Mutating a minibinder against a Brochothrix MarR regulator

The target was a MarR family transcriptional regulator from Brochothrix.

Target sequence: MTLDQQLCFTVHKLARQFDQLYRPILTKHAITYPQYLVLLVLWKNDRLTVTEIGNQLKLDSGTLSPMLKRMEKSELIVRKRALTDERRVVIALSDTGRALEEALKNDVADCFAAFKLPVTKESEILIKLNELSKLLNEGSLKNE

Starting minibinder sequence: SEEELEEDYSPGTRLFIRLAREFKAAGKDPGDELEAAFKEEFGEEKADEAYDDAMMVYQLHIR

Predicted complex (target, then binder):
């Protein structure tokens, strides 16, 4: 394998490893990994339209909507009309969805404690992954 | 596009890619109908996770 192929394979493997790592934690709280990603977005910046959530997650709003309806049925989120525009529907966290942030943070921290990864190493890895992501995004825009 | 339906994808991912592209080509919103197809294929108890997982994989290949 070339260096580029090894990099591609490694990133794919890491994505699967994170999904597998988080799955028991997320199952405990009856949410899927994509639902967790929506919650991460909302915990940081609540009250977003379906399109705005999709843009942040690189997900198509048409296929995202069914999952959001299930999250609403599970009382993790609510749909509201925006106060400044009655035609604009936003997704907001429920009380249950808001409270879940701390519970999941603790469970993830407990899981990661087993790795004994120093914060400095974790930060270095994240910086490098972000650099790679930026390079790939710029290269994708130039190709075909 | 048939190459993307090869053995490297789960059955749910293959179904999602095929139907999402068909609805998009027809100018239709795929969401509710695509979810209904997942309920028919995988049953009510398994369809939700299968749908969510397939949606994530689909977006990796359609950007």
């Amino acid at each position: 394998m070339t260096l580029d192929q090894q990099l591609c394979f490694t990133v794919h493997k890491l994505a699967r490893q994170f999904d597998q790592l988080y799955r028991p934690i997320l199952t405990k709280h009856a949410i899927t990994y994509p639902q967790y990603l929506v919650l991460l977005v909302l915990w940081k910046n609540d009250r977003l339209t379906v399109t705005e959530i999709g843009n942040q997650l690189k997900l198509d709003s048409g296929t995202l909507s069914p999952m959001l309806k299930r999250m609403e049925k599970s009382e993790l989120i609510v749909r509201k009309r925006a106060l400044t525009d009655e035609r604009r529907v936003v997704i907001a966290l429920s009380d249950t969805g808001r409270a879940l942030e701390e519970a999941l943070k603790n469970d993830v921290a407990d899981c990661f404690a087993a790795f004994k990864l120093p914060v400095t190493k974790e930060s270095e890895i994240l910086i490098k992954l972000n650099e790679l992501s930026k390079l790939l995004n710029e290269g994708s825009l130039k190709n075909e | 596009s048939e190459e993307e339906l090869e053995e490297d994808y789960s059955p749910g991912t293959r179904l999602f890619i095929r139907l999402a592209r068909e609805f998009k080509a027809a100018g239709k919103d795929p969401g509710d109908e695509l979810e209904a197809a997942f309920k028919e294929e995988f049953g009510e108890e398994k369809a939700d996770e299968a749908y969510d997982d397939a949606m994530m994989v689909y977006q990796l290949h359609i950007r």

All structures and changes in binding described here were computed, and none was confirmed by measurement.

The first candidate, aspartate 8 to glutamine with methionine 56 to leucine, was expected to bind about as well as the starting design, which remained the baseline. Asp8, in the binder's first helix, had no lasting contact with the target, while Met56, in the fourth, lay against target Pro34, Leu37 and Leu59. Leucine preserved that hydrophobic character, which may explain the tie, but the mutant could not be placed reliably on the target.

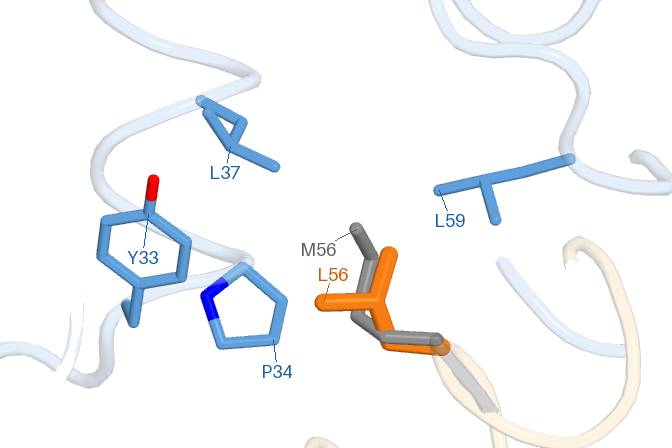
Methionine 56 to leucine, with the old side chain gray, the new one orange, and target Tyr33, Pro34, Leu37 and Leu59 blue. Each close-up shows one of several predicted models, with close polar atoms joined by dashes; the discussion ignores those that don't recur across predictions.

Next came glutamate 49 to threonine with aspartate 52 to serine, and the predicted verdict was an impaired binder. Both sat in the fourth helix. Glu49 had formed a salt bridge with target Arg23, and Asp52 had bridged to target Arg70, hydrogen bonded to Thr32 and rested on Pro34 and Met67. The new pose was uncertain, but removing two carboxylates that faced arginines was a likely cost.

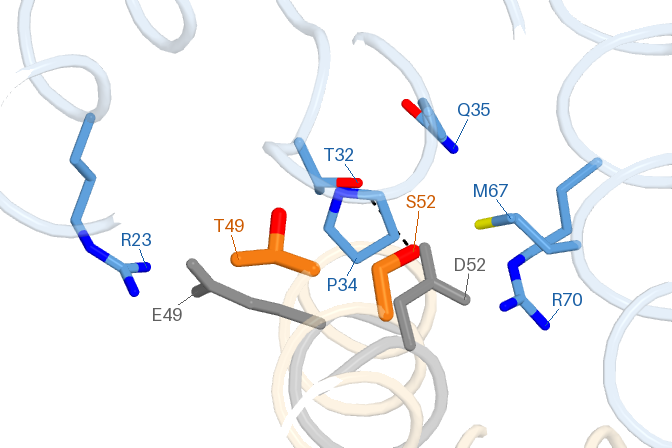
Aspartate 52 to serine and glutamate 49 to threonine, near target Arg23, Thr32 and Arg70.

Aspartate 8 to glutamine with glutamine 59 to glutamate was predicted to leave binding essentially unchanged. Binder Gln59, late in the fourth helix, had touched target Leu59 and Asp60 and hydrogen bonded to the latter's backbone. Glutamate's similar shape may have sufficed, although its contacts could not be established.

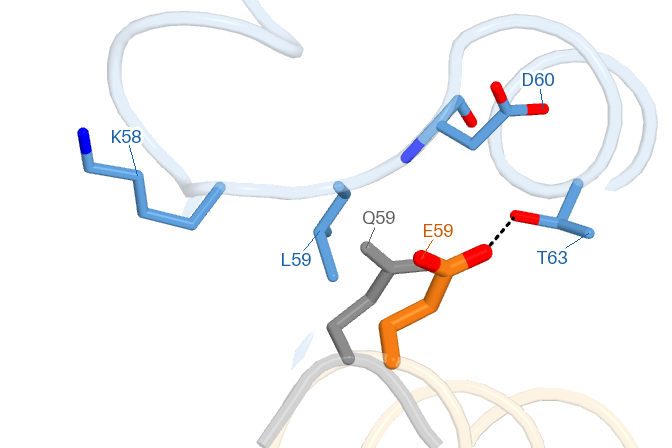
Glutamine 59 to glutamate, beside target Leu59, Asp60 and Thr63.

Together, proline 30 to leucine, glutamate 35 to tyrosine and leucine 60 to tyrosine were computed to be beneficial for binding. In a binder loop, Leu30 settled against target Thr63, which proline had only grazed. Tyr35, in the third helix, kept the contact with target Pro66 and traded a salt bridge to Arg70 for packing against it. Tyr60 reached target Lys58 and Leu59 and hydrogen bonded to the Leu57 backbone, where leucine had made no stable contact.

Nearby, binder Met56 shifted from target Leu37 and Leu59 toward Tyr33, and binder Gln59 lost its backbone hydrogen bond. The broader packing presumably outweighed these losses, though no single mutation could be credited. All three entered the baseline.

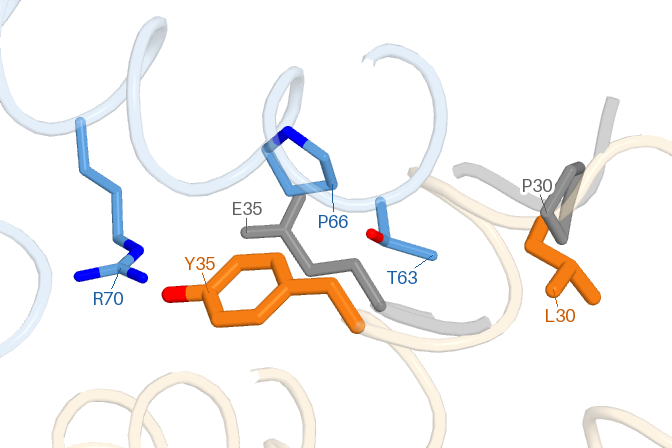
Glutamate 35 to tyrosine and proline 30 to leucine, with target Thr63, Pro66 and Arg70.

With phenylalanine 16 to leucine, leucine 30 to isoleucine, aspartate 52 to glutamate and glutamine 59 to serine, modelled affinity declined relative to the new baseline. Binder Phe16, in the second helix, had contacted target Thr63, as had binder Leu30 and Gln59, so that patch may have loosened. Glu52 kept its charge but was perhaps too long for aspartate's site. No dependable pose distinguished these possibilities.

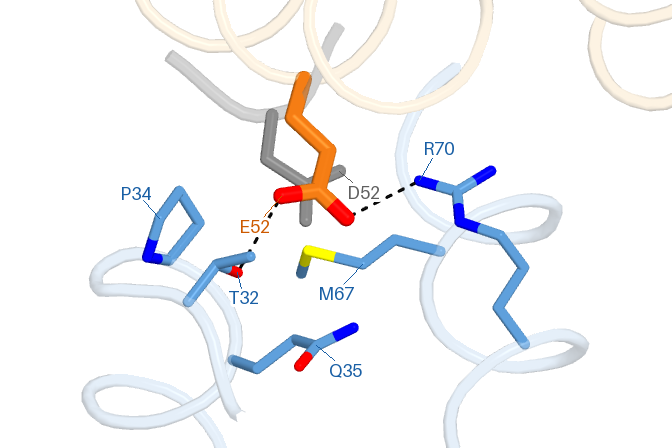
Aspartate 52 to glutamate, among target Thr32, Pro34, Met67 and Arg70.

The candidate carrying phenylalanine 16 to tyrosine, glutamate 49 to valine, aspartate 52 to serine and glutamine 59 to asparagine was expected to bind far less avidly than the baseline. Its placement was unclear, but it again lacked the acidic partners of target Arg23 and Arg70, and altering two neighbours of target Thr63 may have added to the damage.

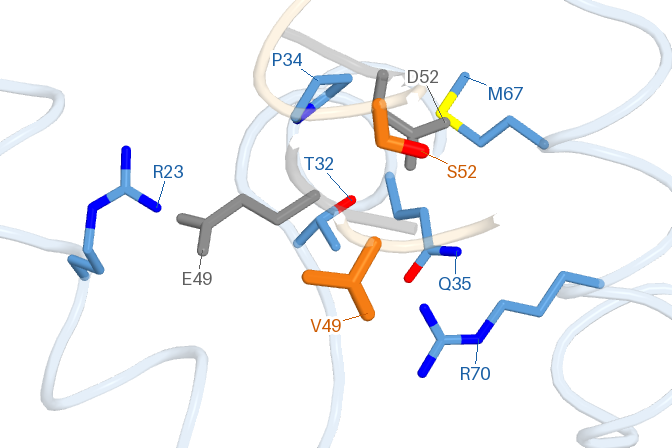
Aspartate 52 to serine and glutamate 49 to valine, with target Arg23, Thr32 and Arg70.

For phenylalanine 16 to histidine with methionine 56 to asparagine, the prediction was a severely impaired binder. Phe16 had leaned on target Thr63, and Met56 on target Tyr33 and Pro34. No trustworthy pose emerged, but a short polar amide was probably a poor match for the target's aromatic and proline rings.

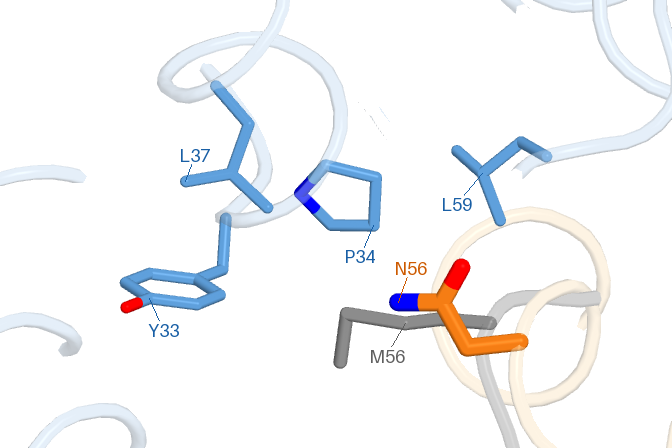
Methionine 56 to asparagine, facing target Tyr33, Pro34, Leu37 and Leu59.

Aspartate 32 to leucine with aspartate 52 to serine was predicted to weaken binding greatly. Asp32, in the binder's third helix, had paired with target Lys69, and Asp52 with the adjacent Arg70. Although the new geometry was unresolved, neither replacement could form a salt bridge, suggesting that this basic stretch needed acidic partners.

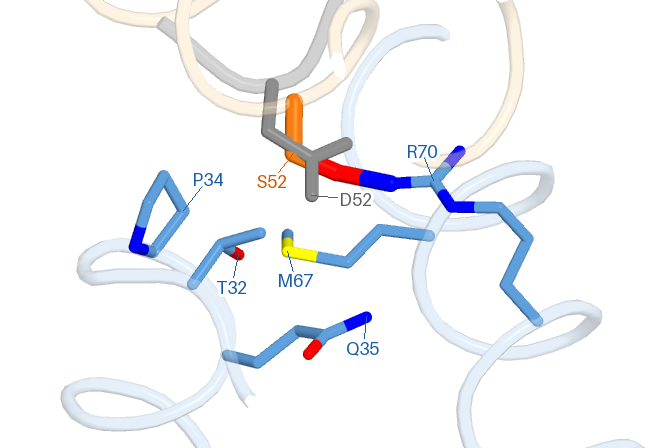
Aspartate 52 to serine, beside target Thr32, Pro34, Met67 and Arg70.

Tyrosine 51 to histidine with aspartate 53 to proline was computed to be highly detrimental. Binder Tyr51 had hydrogen bonded to the backbone of target Thr63 and lain against Pro66, whereas binder Asp53 only brushed target Pro34. Histidine may have been too short for that bond, and proline, lacking a backbone amide hydrogen, probably disturbed the fourth helix. There was no reliable pose to check either idea.

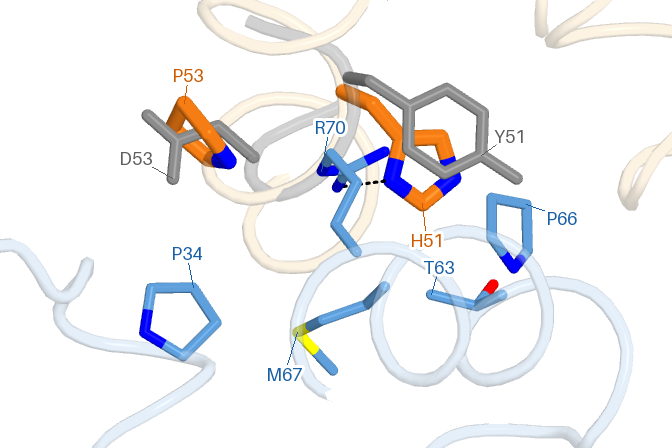
Tyrosine 51 to histidine and aspartate 53 to proline, near target Pro34, Thr63 and Pro66.

With glutamate 49 to arginine and valine 57 to phenylalanine, modelled affinity improved, and both mutations joined the baseline. The contacts did not readily explain why. Arg49 lay against target Arg23, replacing a salt bridge with two neighbouring positive charges, and Phe57, like valine before it, made no persistent target contact. Elsewhere, binder Met55 gained target Leu59, while binder Phe16 left target Thr63.

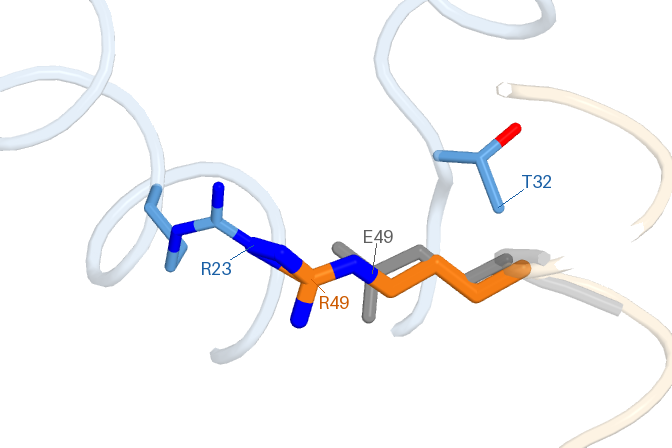
Glutamate 49 to arginine, with target Arg23 and Thr32.

The mutant combining tyrosine 35 to alanine, tyrosine 51 to phenylalanine, methionine 56 to isoleucine and tyrosine 60 to phenylalanine was expected to bind much less avidly. Alanine removed the ring that had covered target Pro66 and Arg70, and the phenylalanines lacked hydroxyls for the target backbone at Thr63 and Leu57. Branched isoleucine may also have fitted target Tyr33 and Pro34 poorly. The pose was uncertain, and the blame could not be divided.

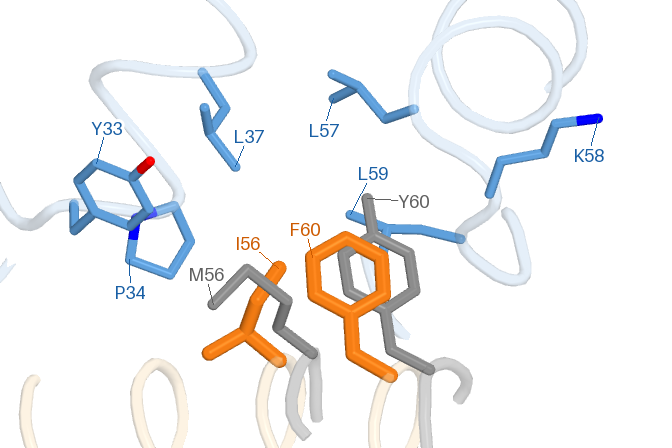
Tyrosine 60 to phenylalanine and methionine 56 to isoleucine, near target Tyr33, Pro34, Leu57 and Leu59.

For tyrosine 35 to phenylalanine with aspartate 48 to asparagine, the predicted verdict was a roughly equivalent binder, so the baseline stood. Phe35 still covered target Pro66 and Arg70, and Asn48, in the binder's fourth helix, still touched that arginine. The hydrogen bond and salt bridge to it disappeared at little apparent cost, suggesting that packing was enough at these two positions.

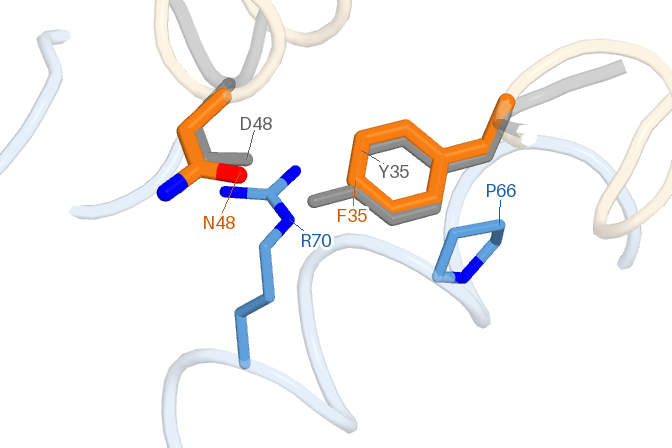
Tyrosine 35 to phenylalanine and aspartate 48 to asparagine, with target Pro66 and Arg70.

Leucine 30 to methionine, tyrosine 51 to phenylalanine and aspartate 52 to phenylalanine were together predicted to weaken binding sharply. Leu30 had made a backbone hydrogen bond to target Thr63, which methionine could in principle retain. Likelier causes were the missing Tyr51 hydroxyl and a bulky ring where a carboxylate had engaged target Thr32 and Arg70, though the mutant had no well-defined pose.

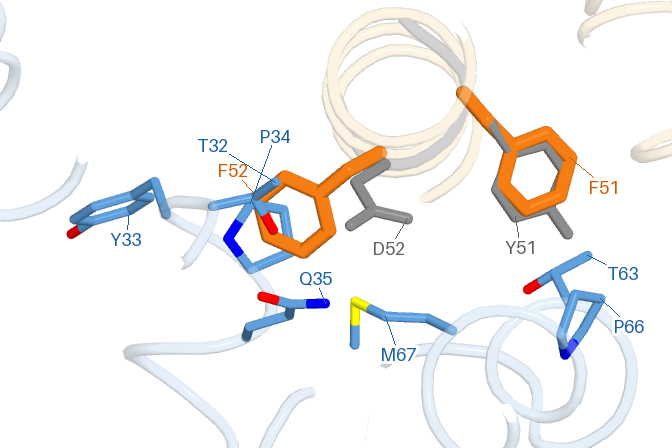
Aspartate 52 to phenylalanine and tyrosine 51 to phenylalanine, overlaid on the baseline's pose near target Thr32, Pro34, Thr63 and Pro66.

Tyrosine 35 to methionine with methionine 56 to serine was computed to be strongly detrimental. Met35 held on to target Pro66 but lost Arg70, and Ser56 kept target Pro34 but lost Tyr33. Binder Phe16 returned to target Thr63, apparently too little to offset thinner packing at two sites.

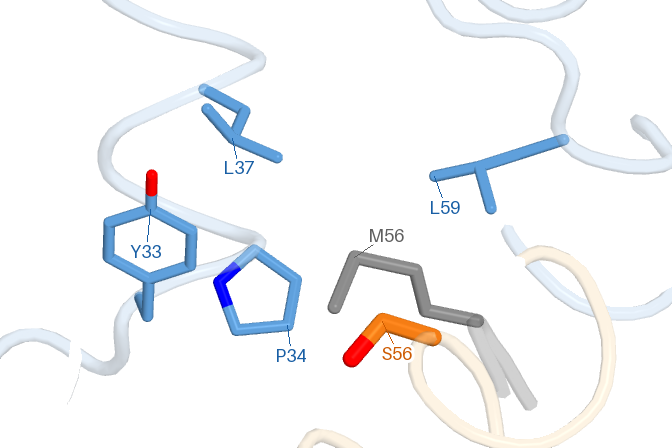
Methionine 56 to serine, facing target Tyr33, Pro34, Leu37 and Leu59.

With alanine 50 to aspartate and methionine 56 to leucine, predicted affinity rose above the baseline, and both were carried forward. Asp50, like alanine, had no steady partner on the target. Leu56 added target Leu37 and Leu59 to methionine's Tyr33 and Pro34. Binder Asp32 and Asp52 gained hydrogen bonds to target Ser65 and Gln35, respectively, and binder Gln59 packed against target Thr63. Binder Asp48 lost target Arg70, while binder Arg49 no longer held its charge close to target Arg23.

Fuller hydrophobic packing was a plausible cause, but the same leucine had brought no gain in the first candidate, so the surrounding mutations probably mattered.

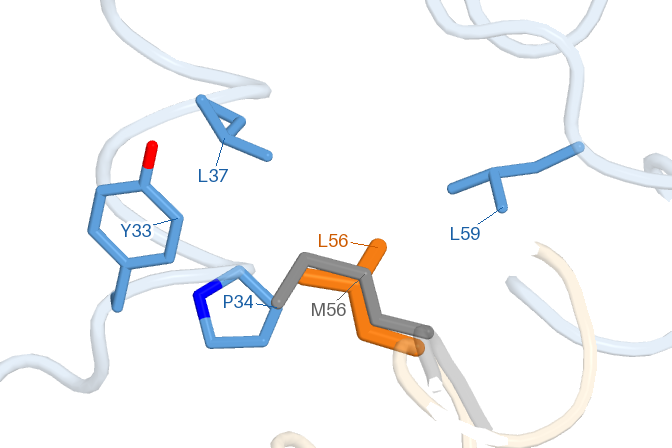
Methionine 56 to leucine, among target Tyr33, Pro34, Leu37 and Leu59.

The tyrosine 60 to phenylalanine and arginine 63 to glutamine mutant was expected to bind less avidly than this baseline. Phe60 still touched target Leu59 but lost the hydrogen bond to the Leu57 backbone. At the binder's C terminus, Arg63 had formed a salt bridge with target Asp60, whereas glutamine found no stable partner. Either loss could have contributed.

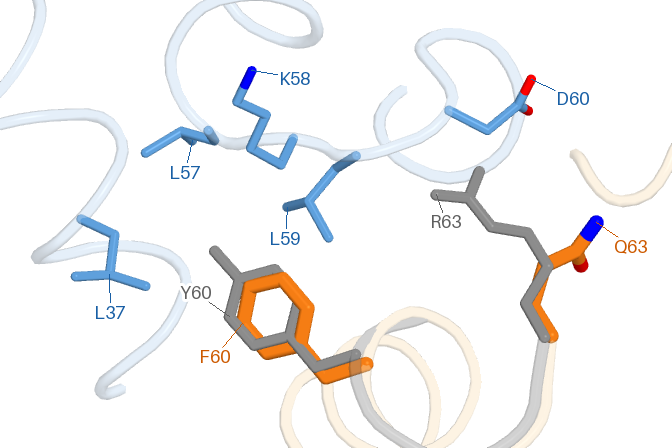
Tyrosine 60 to phenylalanine and arginine 63 to glutamine, with target Leu57, Leu59 and Asp60.

For leucine 30 to isoleucine, aspartate 52 to asparagine and leucine 56 to phenylalanine, the computed verdict was a greatly impaired binder. Leu30 had only skimmed target Gly62 and Thr63, so suspicion fell on the other two. Asparagine lacked the charge to pair with target Arg70, and phenylalanine may have been too large for leucine's hydrophobic patch. The new contacts could not be determined.

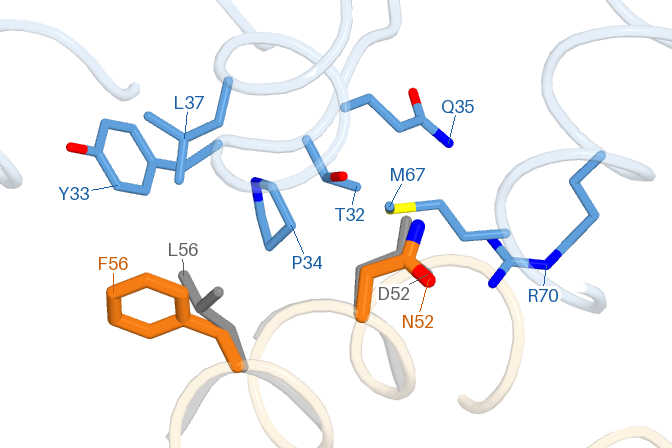
Leucine 56 to phenylalanine and aspartate 52 to asparagine, overlaid on the baseline's pose near target Thr32, Tyr33, Pro34 and Arg70.

Aspartate 8 to glutamine, aspartate 29 to lysine, phenylalanine 42 to leucine and glutamine 59 to glutamate were jointly predicted to strengthen binding, and all entered the baseline. The first three positions, in the first helix, a loop and the third helix, had no lasting target contact before or after. Glu59 stayed against target Leu59, hydrogen bonded to Thr63 where glutamine had packed, and touched Asp60 despite their like charges. Binder Leu30 regained its packing against target Thr63 and binder Asp48 its salt bridge to target Arg70, while binder Asp32 lost target Ser65.

Because the mutations at 8 and 59 had earlier been neutral together, the gain may have arisen indirectly from the other two or depended on the changed baseline.

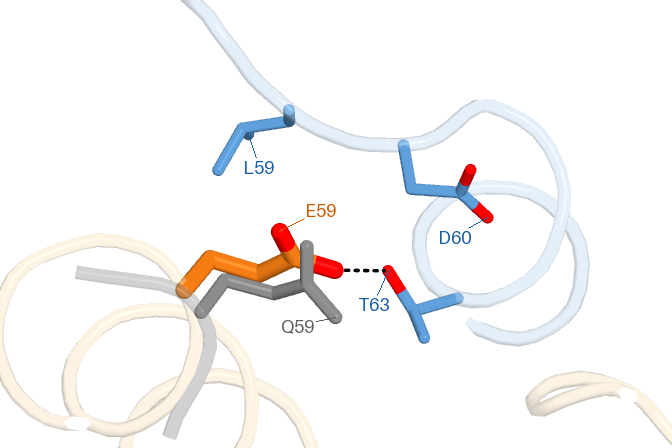
Glutamine 59 to glutamate, next to target Leu59, Asp60 and Thr63.

Glutamate 4 to isoleucine with aspartate 52 to isoleucine was computed to be very detrimental. Glu4, in the binder's first helix, had not engaged the target consistently, which pointed to position 52. The pose was unresolved, but isoleucine could supply neither the hydrogen bonds to target Thr32 and Gln35 nor the salt bridge to Arg70.

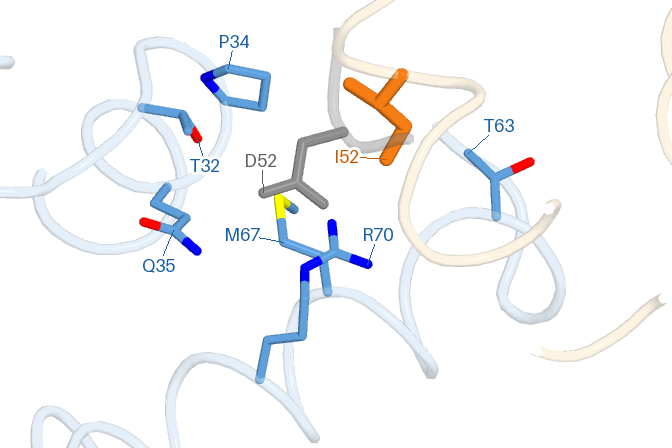
Aspartate 52 to isoleucine, among target Thr32, Gln35, Met67 and Arg70.

The best design overall was therefore the baseline that had acquired Gln8, Lys29, Leu42 and Glu59, on top of Leu30, Tyr35, Arg49, Asp50, Leu56, Phe57 and Tyr60. It was predicted to bind far better than the start, with a confidently modelled interface.

Final sequence: SEEELEEQYSPGTRLFIRLAREFKAAGKKLGDELYAAFKEELGEEKADRDYDDAMLFYEYHIR

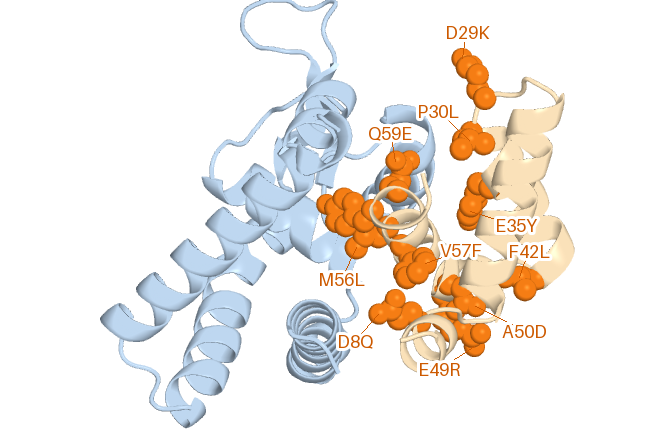
The whole final complex, with the target pale blue, the binder pale orange and side chains that differ from the start as orange spheres.

The predictions favored an interface carried mainly by the binder's fourth helix. At its centre was Asp52, a short carboxylate joining target Thr32, Gln35 and Arg70. Every candidate that replaced it fared worse, even with glutamate or asparagine, although each carried other mutations too. Beside it, medium-sized hydrophobic residues suited the target: binder Met55 against target Leu59, Thr63, Leu64 and Met67, and binder Leu56 against target Tyr33, Pro34, Leu37 and Leu59. Tyrosines at binder positions 51 and 60 combined packing with hydrogen bonds to the target backbone.

Around that core, the favored binder offered leucine at 30 to target Thr63, aspartate at 32 to target Lys69, and an aromatic ring at 35 to target Pro66. Charge was more negotiable at binder positions 48, 49 and 59, so a modelled salt bridge was not always worth keeping. On the evidence of combined mutations, the predictions argued against replacing Asp52, putting small polar or bulky aromatic residues at 56, removing the ring at 35 or the hydroxyls at 51 and 60, and introducing proline into the fourth helix.